# Reshaping a nanobody against the toxin RelE

The target is the addiction module toxin RelE from the unclassified Microgenomates group, possibly just one domain of it. The binder is a 124-residue nanobody.

Target sequence: MASYLVRIPRSVEKHLNKIPLPVQNRLLTALDKLNQDPSLGFKLKGKLAKYHKYRVGDYRILYAFDTKTKTIEILAIEHRQGVYK

Starting design: QVQLQESGGGLEQAGDSLRLSCAASGLTFSSGTAGWFRQAPGKEREFVAYILWNGRYTYYTNSVKGRFTISRDNAKNTVYLQMNSLKPEDTAVYYCARWKEIVMTVRPEDYDYWGQGTQVTVSS

Folding the sequences together gives this model.
């Protein structure tokens, strides 16, 4: 089974730590799905075409991946505006 | 300097339980990903389990799900592998491994630090 390295930067870790643990674990489970198939997200357009988004409930995961190095870089995990404000 | 030291290996019978420990110095397990790998004679080192920085998210290879539990004690800076319902195919040298960043990976080449290994032998 092909498996990617998913990298979680410290800024993303700090954000995740503020999210309730059950939701945090749902987000991490989604990262495991992307680890097995990073094409599951939707490719962004225009200047952001290198990036993909993957929705998990009221959150989205913004990431990029490289099929040659088998790496996934998590750029951000963002709450949809207007739900938790 | 970073050091990882496994302990707890031994000779067991099928169906028995065994707990492995991995104590670390020079780094903290709460700041990255820690995992267990194993290597049976004549085989490549294979992934067993990892635990993420929050101490709660864990991931297991299919052959050990439901039988093995990875856990962490931050006060002792120690990672554990509880192995229940042991089978002869669990016979291997078990290695503790650590990455200083938060990664989710099952590939041994992605881990930076390794212990010396502890032998687990399970007879039928």
């Amino acid at each position: 089974m092909a498996s990617y390295l998913v990298r979680i930067p410290r800024s993303v870790e700090k954000h995740l730590n503020k999210i309730p643990l059950p939701v945090q674990n749902r987000l991490l489970t989604a990262l495991d799905k992307l680890n097995q198939d990073p094409s599951l997200g939707f490719k962004l357009k225009g200047k952001l075409a290198k990036y993909h988004k993957y929705r998990v409930g009221d959150y989205r995961i913004l990431y990029a991946f490289d099929t040659k190095t088998k790496t996934i870089e998590i750029l951000a995990i963002e709450h949809r505006q207007g739900v938790y404000k | 300097q970073v050091q990882l030291q496994e302990s707890g290996g031994g000779l067991e019978q099928a169906g028995d339980s065994l707990r492995l420990s991995c104590a670390a110095s020079g780094l903290t397990f709460s700041s990255g990903t820690a995992g267990w790998f194993r290597q049976a004679p004549g085989k490549e080192r294979e992934f067993v389990a990892y635990i993420l920085w929050n101490g709660r998210y864990t991931y297991y290879t299919n052959s050990v799900k439901g039988r093995f539990t990875i856990s962490r004690d931050n006060a002792k800076n120690t990672v554990y592998l509880q192995m229940n319902s042991l089978k002869p195919e669990d016979t291997a040298v078990y290695y503790c491994a650590r990455w200083k960043e938060i990664v989710m990976t099952v590939r041994p080449e992605d881990y930076d630090y390794w212990g010396q290994g502890t032998q687990v032998t399970v007879s039928s």

Every structure and every effect on binding here is a computed estimate, and none has been measured. Numbering runs sequentially along each chain, without an antibody numbering scheme.

In the starting design, the binder's CDR3 loop lies along a target strand. Its Ile102 and Met104 form backbone hydrogen bonds with the target's Ile8 and Val6, and its Glu101 makes a salt bridge with the target's Arg7. CDR2 covers the neighbouring helical surface, where the binder's Trp53 rests against the target's Glu13, Leu16 and Leu28, and the binder's Tyr50, Tyr57 and Tyr59 gather around the target's Asp32. From CDR1, Ser31 reaches the target's Arg10.

Each candidate is made from the running best and compared with it. Swaps always refer to the binder.

## N54L and G55L

What do two adjacent leucines do in CDR2?

Prediction: The modelled interaction is about as strong as before, so the starting design remains the running best. Position 54 trades its hydrogen bond to the target's Gln24 for contact with Glu13 and Asn17. Leu55 reaches the target's Glu13, Leu16, Asn17 and Leu28, while the binder's Leu52 and Trp53 give up contacts there. Gains and losses may cancel.

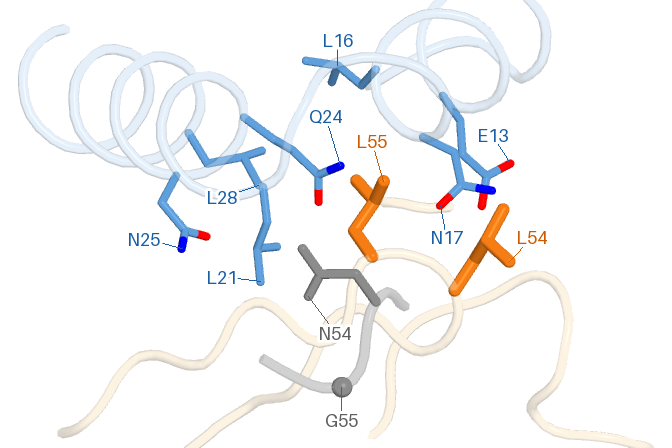
N54L and G55L near the target's Glu13, Leu16, Gln24 and Leu28, with old side chains gray, new ones orange and target residues blue. Dashes in these pictures mark polar contacts in a single prediction; the text counts only contacts that most of the models share.

## Y57L

How does leucine compare with tyrosine at this CDR2 position?

Prediction: The modelled interaction gets much weaker, and the swap is dropped. Tyr57 lies against the target's Leu28, Thr29 and Asp32 and hydrogen-bonds to Asp32. Leucine has neither the flat ring nor the hydroxyl, but the complex is too uncertain to show which loss matters.

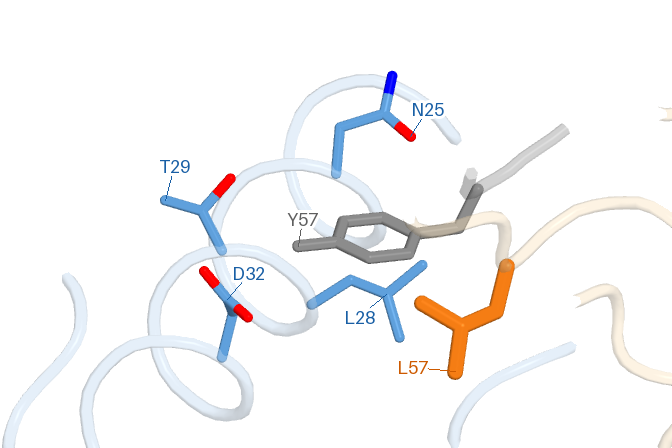
Y57L beside the target's Leu28, Thr29 and Asp32.

## T105V and V106N

What happens when neighbouring CDR3 residues change polarity?

Prediction: This pair greatly weakens the modelled interaction and is discarded. Thr105 sits against the target's Leu5, while Val106 only grazes Ser3. The candidate cannot be placed reliably on the target, so the contacts offer no explanation.

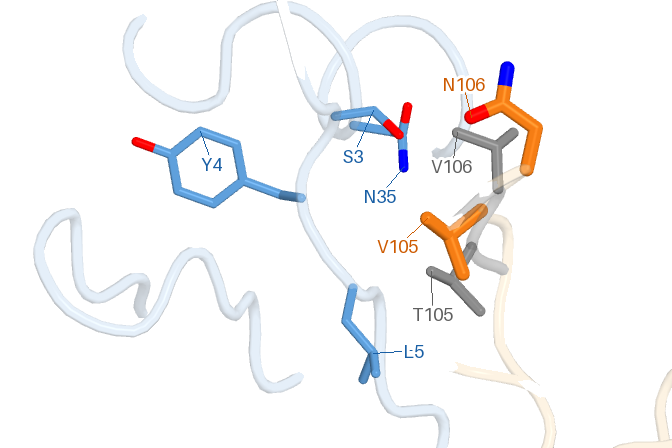
T105V and V106N near the target's Ser3, Tyr4 and Leu5.

## I102A and M104I

How does CDR3 respond to a smaller side chain and a branched one?

Prediction: The modelled interaction gets weaker, and neither swap is kept. The backbone hydrogen bonds survive, but Ala102 no longer reaches the target's Glu13. Ile104 loses methionine's contact with the target's Asp32 and touches Asn35 without the former hydrogen bond. Backbone pairing probably needs support from well-fitting side chains.

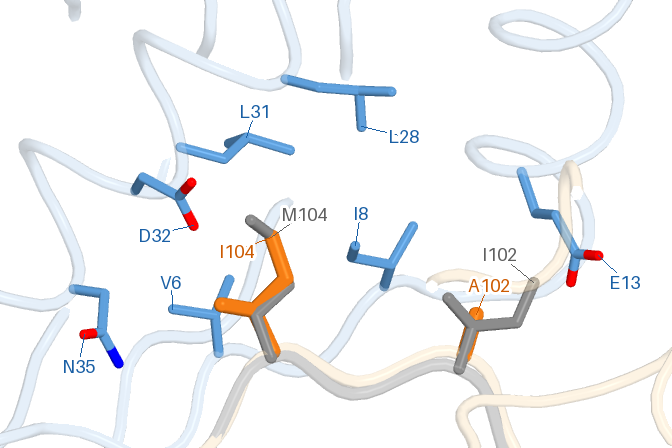
I102A and M104I among the target's Val6, Ile8, Glu13, Leu31 and Asp32.

## I102H and V103K

What follows from making these CDR3 residues polar?

Prediction: A weaker modelled interaction leaves the running best unchanged. His102 hydrogen-bonds to the target's Glu13 but loses side-chain contact with Ile8. Lys103 brings a positive charge near the target's Arg7, and the binder's Glu101 loses its salt bridge to that arginine. Repulsion and poorer hydrophobic contact could both contribute.

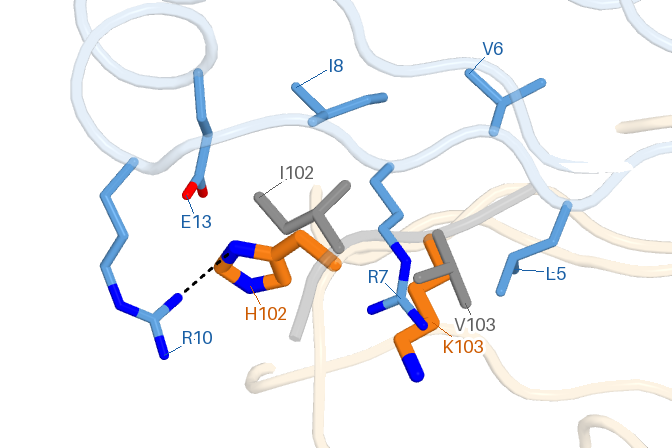
I102H and V103K near the target's Leu5, Arg7, Ile8 and Glu13.

## W53F and Y57G

What comes of shrinking two aromatic residues in CDR2?

Prediction: The modelled interaction weakens sharply, and the pair is set aside. Phenylalanine cannot make Trp53's hydrogen bond to the target's Asn17, and glycine removes the side chain covering Leu28, Thr29 and Asp32. No dependable binding arrangement emerges, and the two effects cannot be separated.

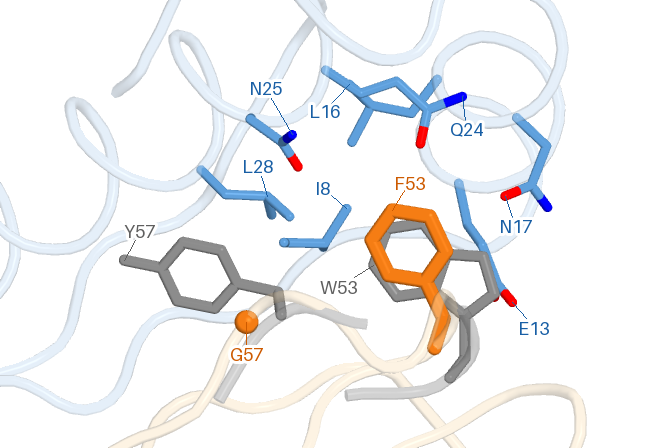
W53F and Y57G near the target's Glu13, Leu16, Asn17 and Leu28.

## S31T and G55L

How does threonine in CDR1 combine with leucine in CDR2?

Prediction: The modelled interaction gets stronger, and this candidate becomes the running best. Leu55 fills space against the target's Glu13, Leu16 and Leu28, taking over contacts from the binder's Leu52 and Trp53. The binder's Asn54 now hydrogen-bonds to Glu13. Thr31 only brushes the target's Arg10, where serine made a backbone hydrogen bond. Leucine's fit against the hydrophobic patch is a plausible cause, though neither swap is tested alone.

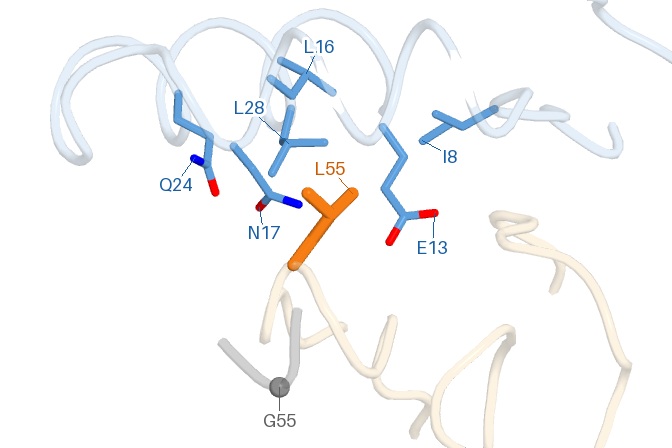
G55L near the target's Glu13, Leu16 and Leu28, with the old binder overlaid on the new pose.

## Y57D and I102T

What is the effect of an acid in CDR2 and a hydroxyl in CDR3?

Prediction: The modelled interaction holds about level, and the running best stays. Asp57 still touches the target's Leu28, but puts a negative charge near Asp32 in place of a hydrogen bond. Thr102 keeps isoleucine's contacts and adds a hydrogen bond to the target's Glu13. That may compensate, although the contacts do not really explain why losing the ring is tolerated here.

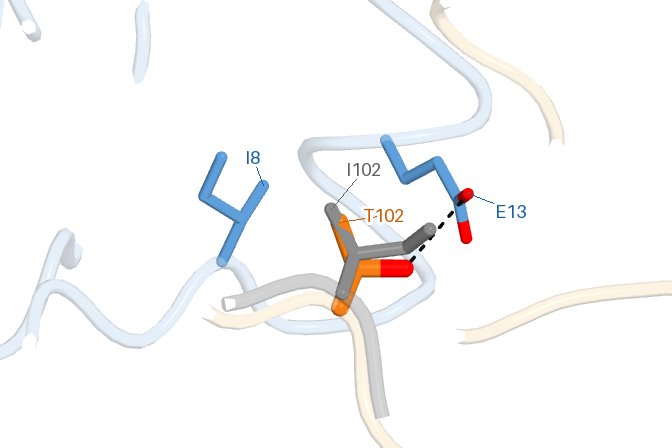
I102T beside the target's Ile8 and Glu13.

## N54L

What does this CDR2 swap do on its own, with Leu55 already present?

Prediction: It weakens the modelled interaction, so Asn54 stays. Leucine touches the target's Glu13 but cannot hydrogen-bond to it as asparagine does. That loss may also explain why the first candidate, carrying both leucines, makes no headway.

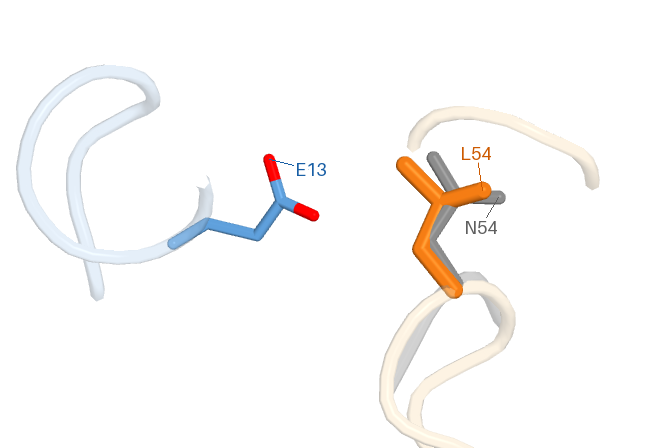
N54L next to the target's Glu13.

## Y59P and D110E

How do proline in CDR2 and a longer acid in CDR3 fare?

Prediction: The modelled interaction is far weaker, and both swaps are dropped. Glu110 touches the target's Leu5 just as aspartate does, whereas Pro59 loses tyrosine's contact with Asp32. Proline also restricts the backbone, making it the likelier but unconfirmed cause.

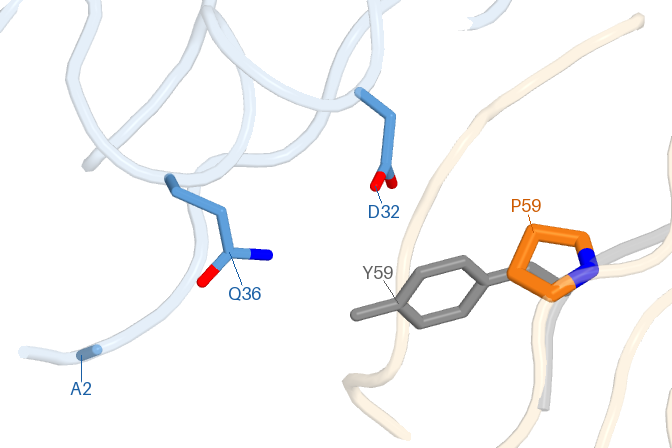
Y59P near the target's Asp32 and Gln36.

## Y59D

What does aspartate do at the same CDR2 position?

Prediction: The modelled interaction gets weaker, and Tyr59 is retained. A ring resting against the target's Asp32 gives way to a second negative charge, and the binder's Tyr57 loses its hydrogen bond to Asp32. Repulsion and the missing ring probably both count.

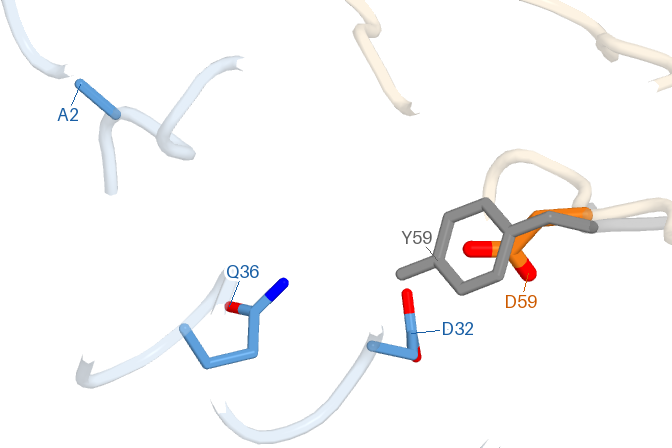
Y59D near the target's Asp32 and Gln36.

## F29D

What happens when a CDR1 phenylalanine becomes an acid?

Prediction: The modelled interaction strengthens, and Asp29 joins the running best. Neither side chain is in consistent contact with the target, so there is no direct explanation. Elsewhere, the binder's Asn54, Ile102 and Met104 gain contacts with the target's Glu13, Arg10 and Ile8, respectively. Glu101 loses its salt bridge, and Met104 leaves the target's Leu28. A loop adjustment or longer-range attraction to Arg10 may be responsible.

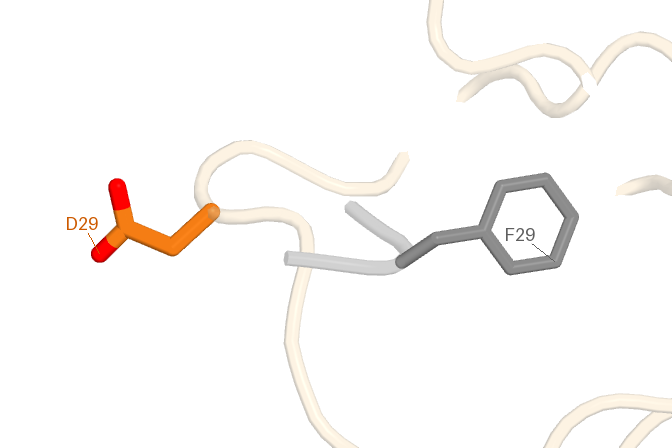
F29D, with the old binder overlaid on the new pose and no target residue near enough to draw.

## W99T and K100E

What do a smaller residue and a charge reversal do early in CDR3?

Prediction: The modelled interaction gets stronger, and both swaps enter the running best. Thr99 gives up tryptophan's contact with the target's Leu5. Glu100 makes a backbone hydrogen bond to the target's Arg10, which lysine does not. Removing positive charge near an arginine plausibly helps, but the credit belongs to the pair. In this design, the binder's Asp29 also forms a salt bridge with Arg10, and Thr31 hydrogen-bonds to it.

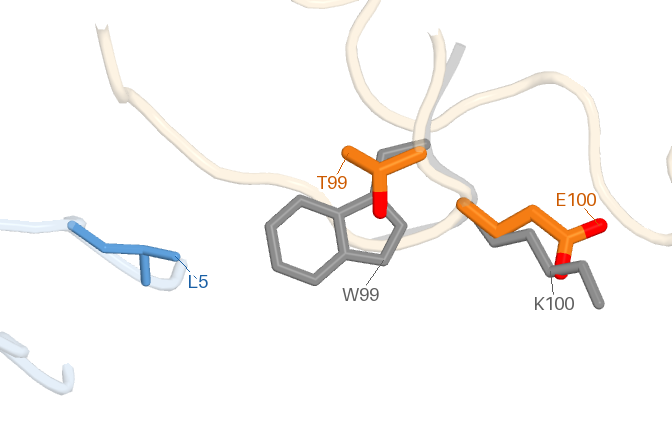
W99T and K100E, shown with the target's Leu5.

## Y57F

What does removing this CDR2 hydroxyl do?

Prediction: The modelled interaction hardly changes, and the running best keeps tyrosine. Phe57 loses the hydrogen bond to the target's Asp32 but still lies against Leu28 and Asp32. The ring appears to matter more than the hydroxyl.

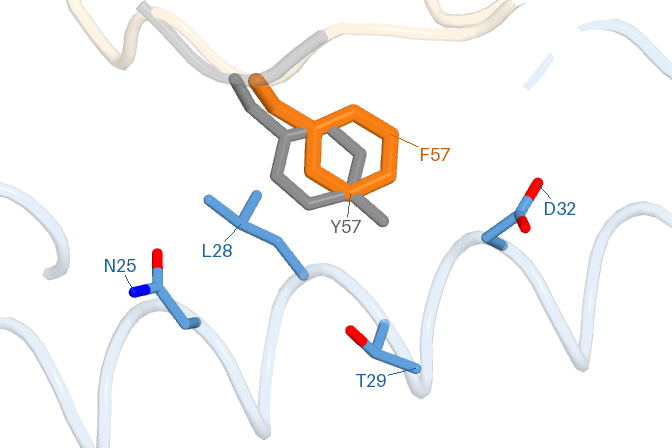
Y57F beside the target's Leu28, Thr29 and Asp32.

## T31D

How does another acid in CDR1 fare?

Prediction: Modelled strength stays much the same, so Thr31 remains. Aspartate replaces threonine's hydrogen bonding to the target's Arg10 with a salt bridge. With the binder's Asp29 already pairing with that arginine, extra charge may add little.

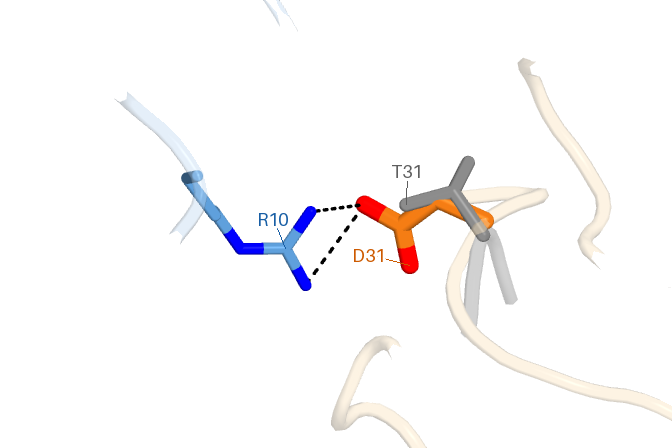
T31D next to the target's Arg10.

## N54Q and Y57V

What follows from a longer amide and a small branched residue in CDR2?

Prediction: The result is a weaker modelled interaction, and neither swap is carried forward. Gln54 touches the target's Glu13 without hydrogen-bonding, and Val57 reaches Leu28 but not Asp32. The binder's Leu55, Tyr59 and Glu100 also lose contacts, suggesting a generally looser fit.

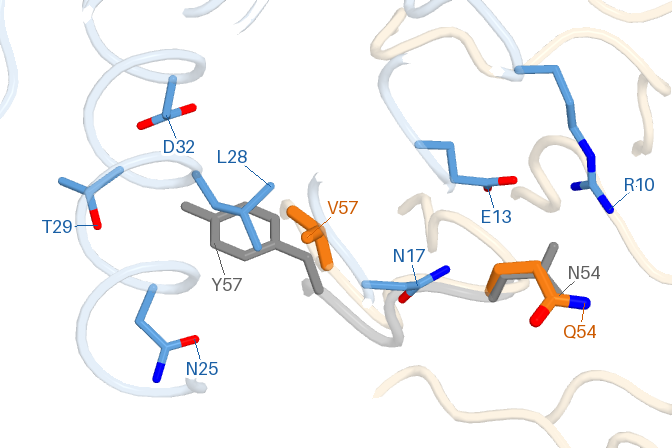
N54Q and Y57V near the target's Glu13, Leu28 and Asp32.

## D29F and L55G

What happens when these positions return to their starting residues?

Prediction: The modelled interaction weakens, so Asp29 and Leu55 stay. Phe29 cannot form the salt bridge with the target's Arg10, and Gly55 leaves Glu13, Leu16 and Leu28. The binder's Leu52 and Trp53 regain some contacts, apparently too little to compensate, while Asn54 lets go of Glu13.

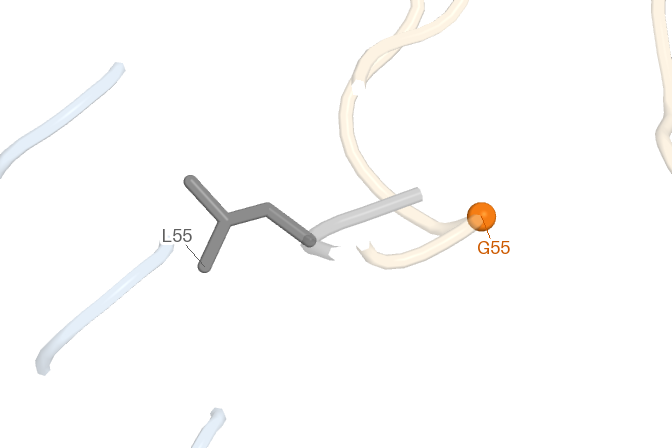
L55G, with the old binder overlaid on the new pose and no target residue near enough to draw.

## Y57S and I102W

How does a smaller CDR2 residue combine with a larger CDR3 residue?

Prediction: The modelled interaction gets much weaker, and the pair is discarded. Ser57 keeps contact with the target's Leu28 but loses Asp32. Trp102 preserves its backbone pairing with the target's Ile8 but loses Arg10, as does the binder's Glu100. The missing tyrosine ring, the added bulk or both may be responsible.

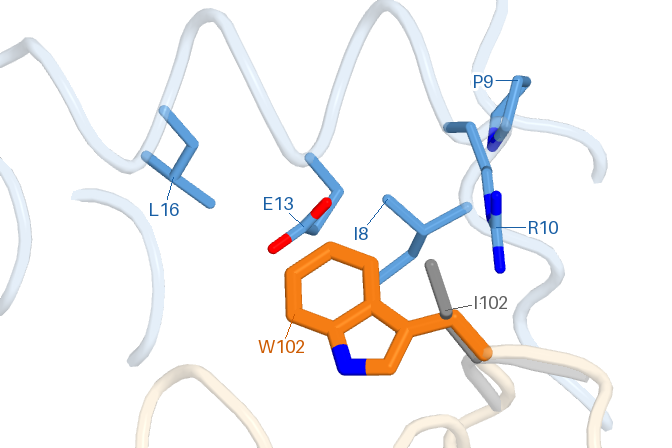
I102W among the target's Ile8, Arg10 and Glu13.

## The final design

The best design overall carries F29D, S31T, G55L, W99T and K100E. Its modelled interaction is far stronger than that of the starting design, and its interface is predicted with confidence.

Final sequence: QVQLQESGGGLEQAGDSLRLSCAASGLTDSTGTAGWFRQAPGKEREFVAYILWNLRYTYYTNSVKGRFTISRDNAKNTVYLQMNSLKPEDTAVYYCARTEEIVMTVRPEDYDYWGQGTQVTVSS

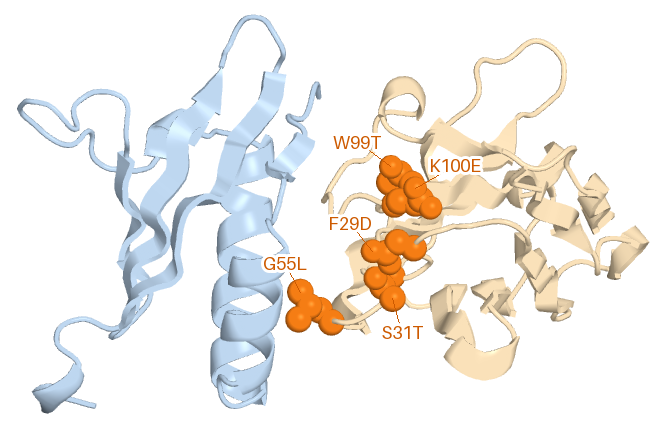
The whole final complex, with the target pale blue, the binder pale orange and side chains that differ from the start as orange spheres.

## What this target wants from a binder

The predictions favor a CDR3 whose backbone pairs with the target's Val6 and Ile8, supported by Ile102 and Met104, with Val103 and Thr105 against the target's Leu5. Medium-sized side chains seem to suit position 102: threonine appears tolerable, while alanine, histidine and tryptophan occur only in weaker paired candidates.

On the helical surface, they favor hydrophobic Leu55 against the target's Leu16 and Leu28, and the short amide of Asn54 hydrogen-bonding to Glu13. The binder's Tyr50, Tyr57 and Tyr59 surround the target's Asp32. An aromatic ring is the safest choice at 57, with its hydroxyl optional, although one paired candidate tolerates aspartate there.

Around the target's Arg10, they favor acidic and polar partners: Asp29, threonine or aspartate at 31, and Glu100 introduced together with Thr99.

The predictions weigh against leucine at 54 or 57 and aspartate at 59. Proline at 59, lysine at 103 near the target's Arg7, and the T105V and V106N combination are also best avoided, though these are tested only in pairs.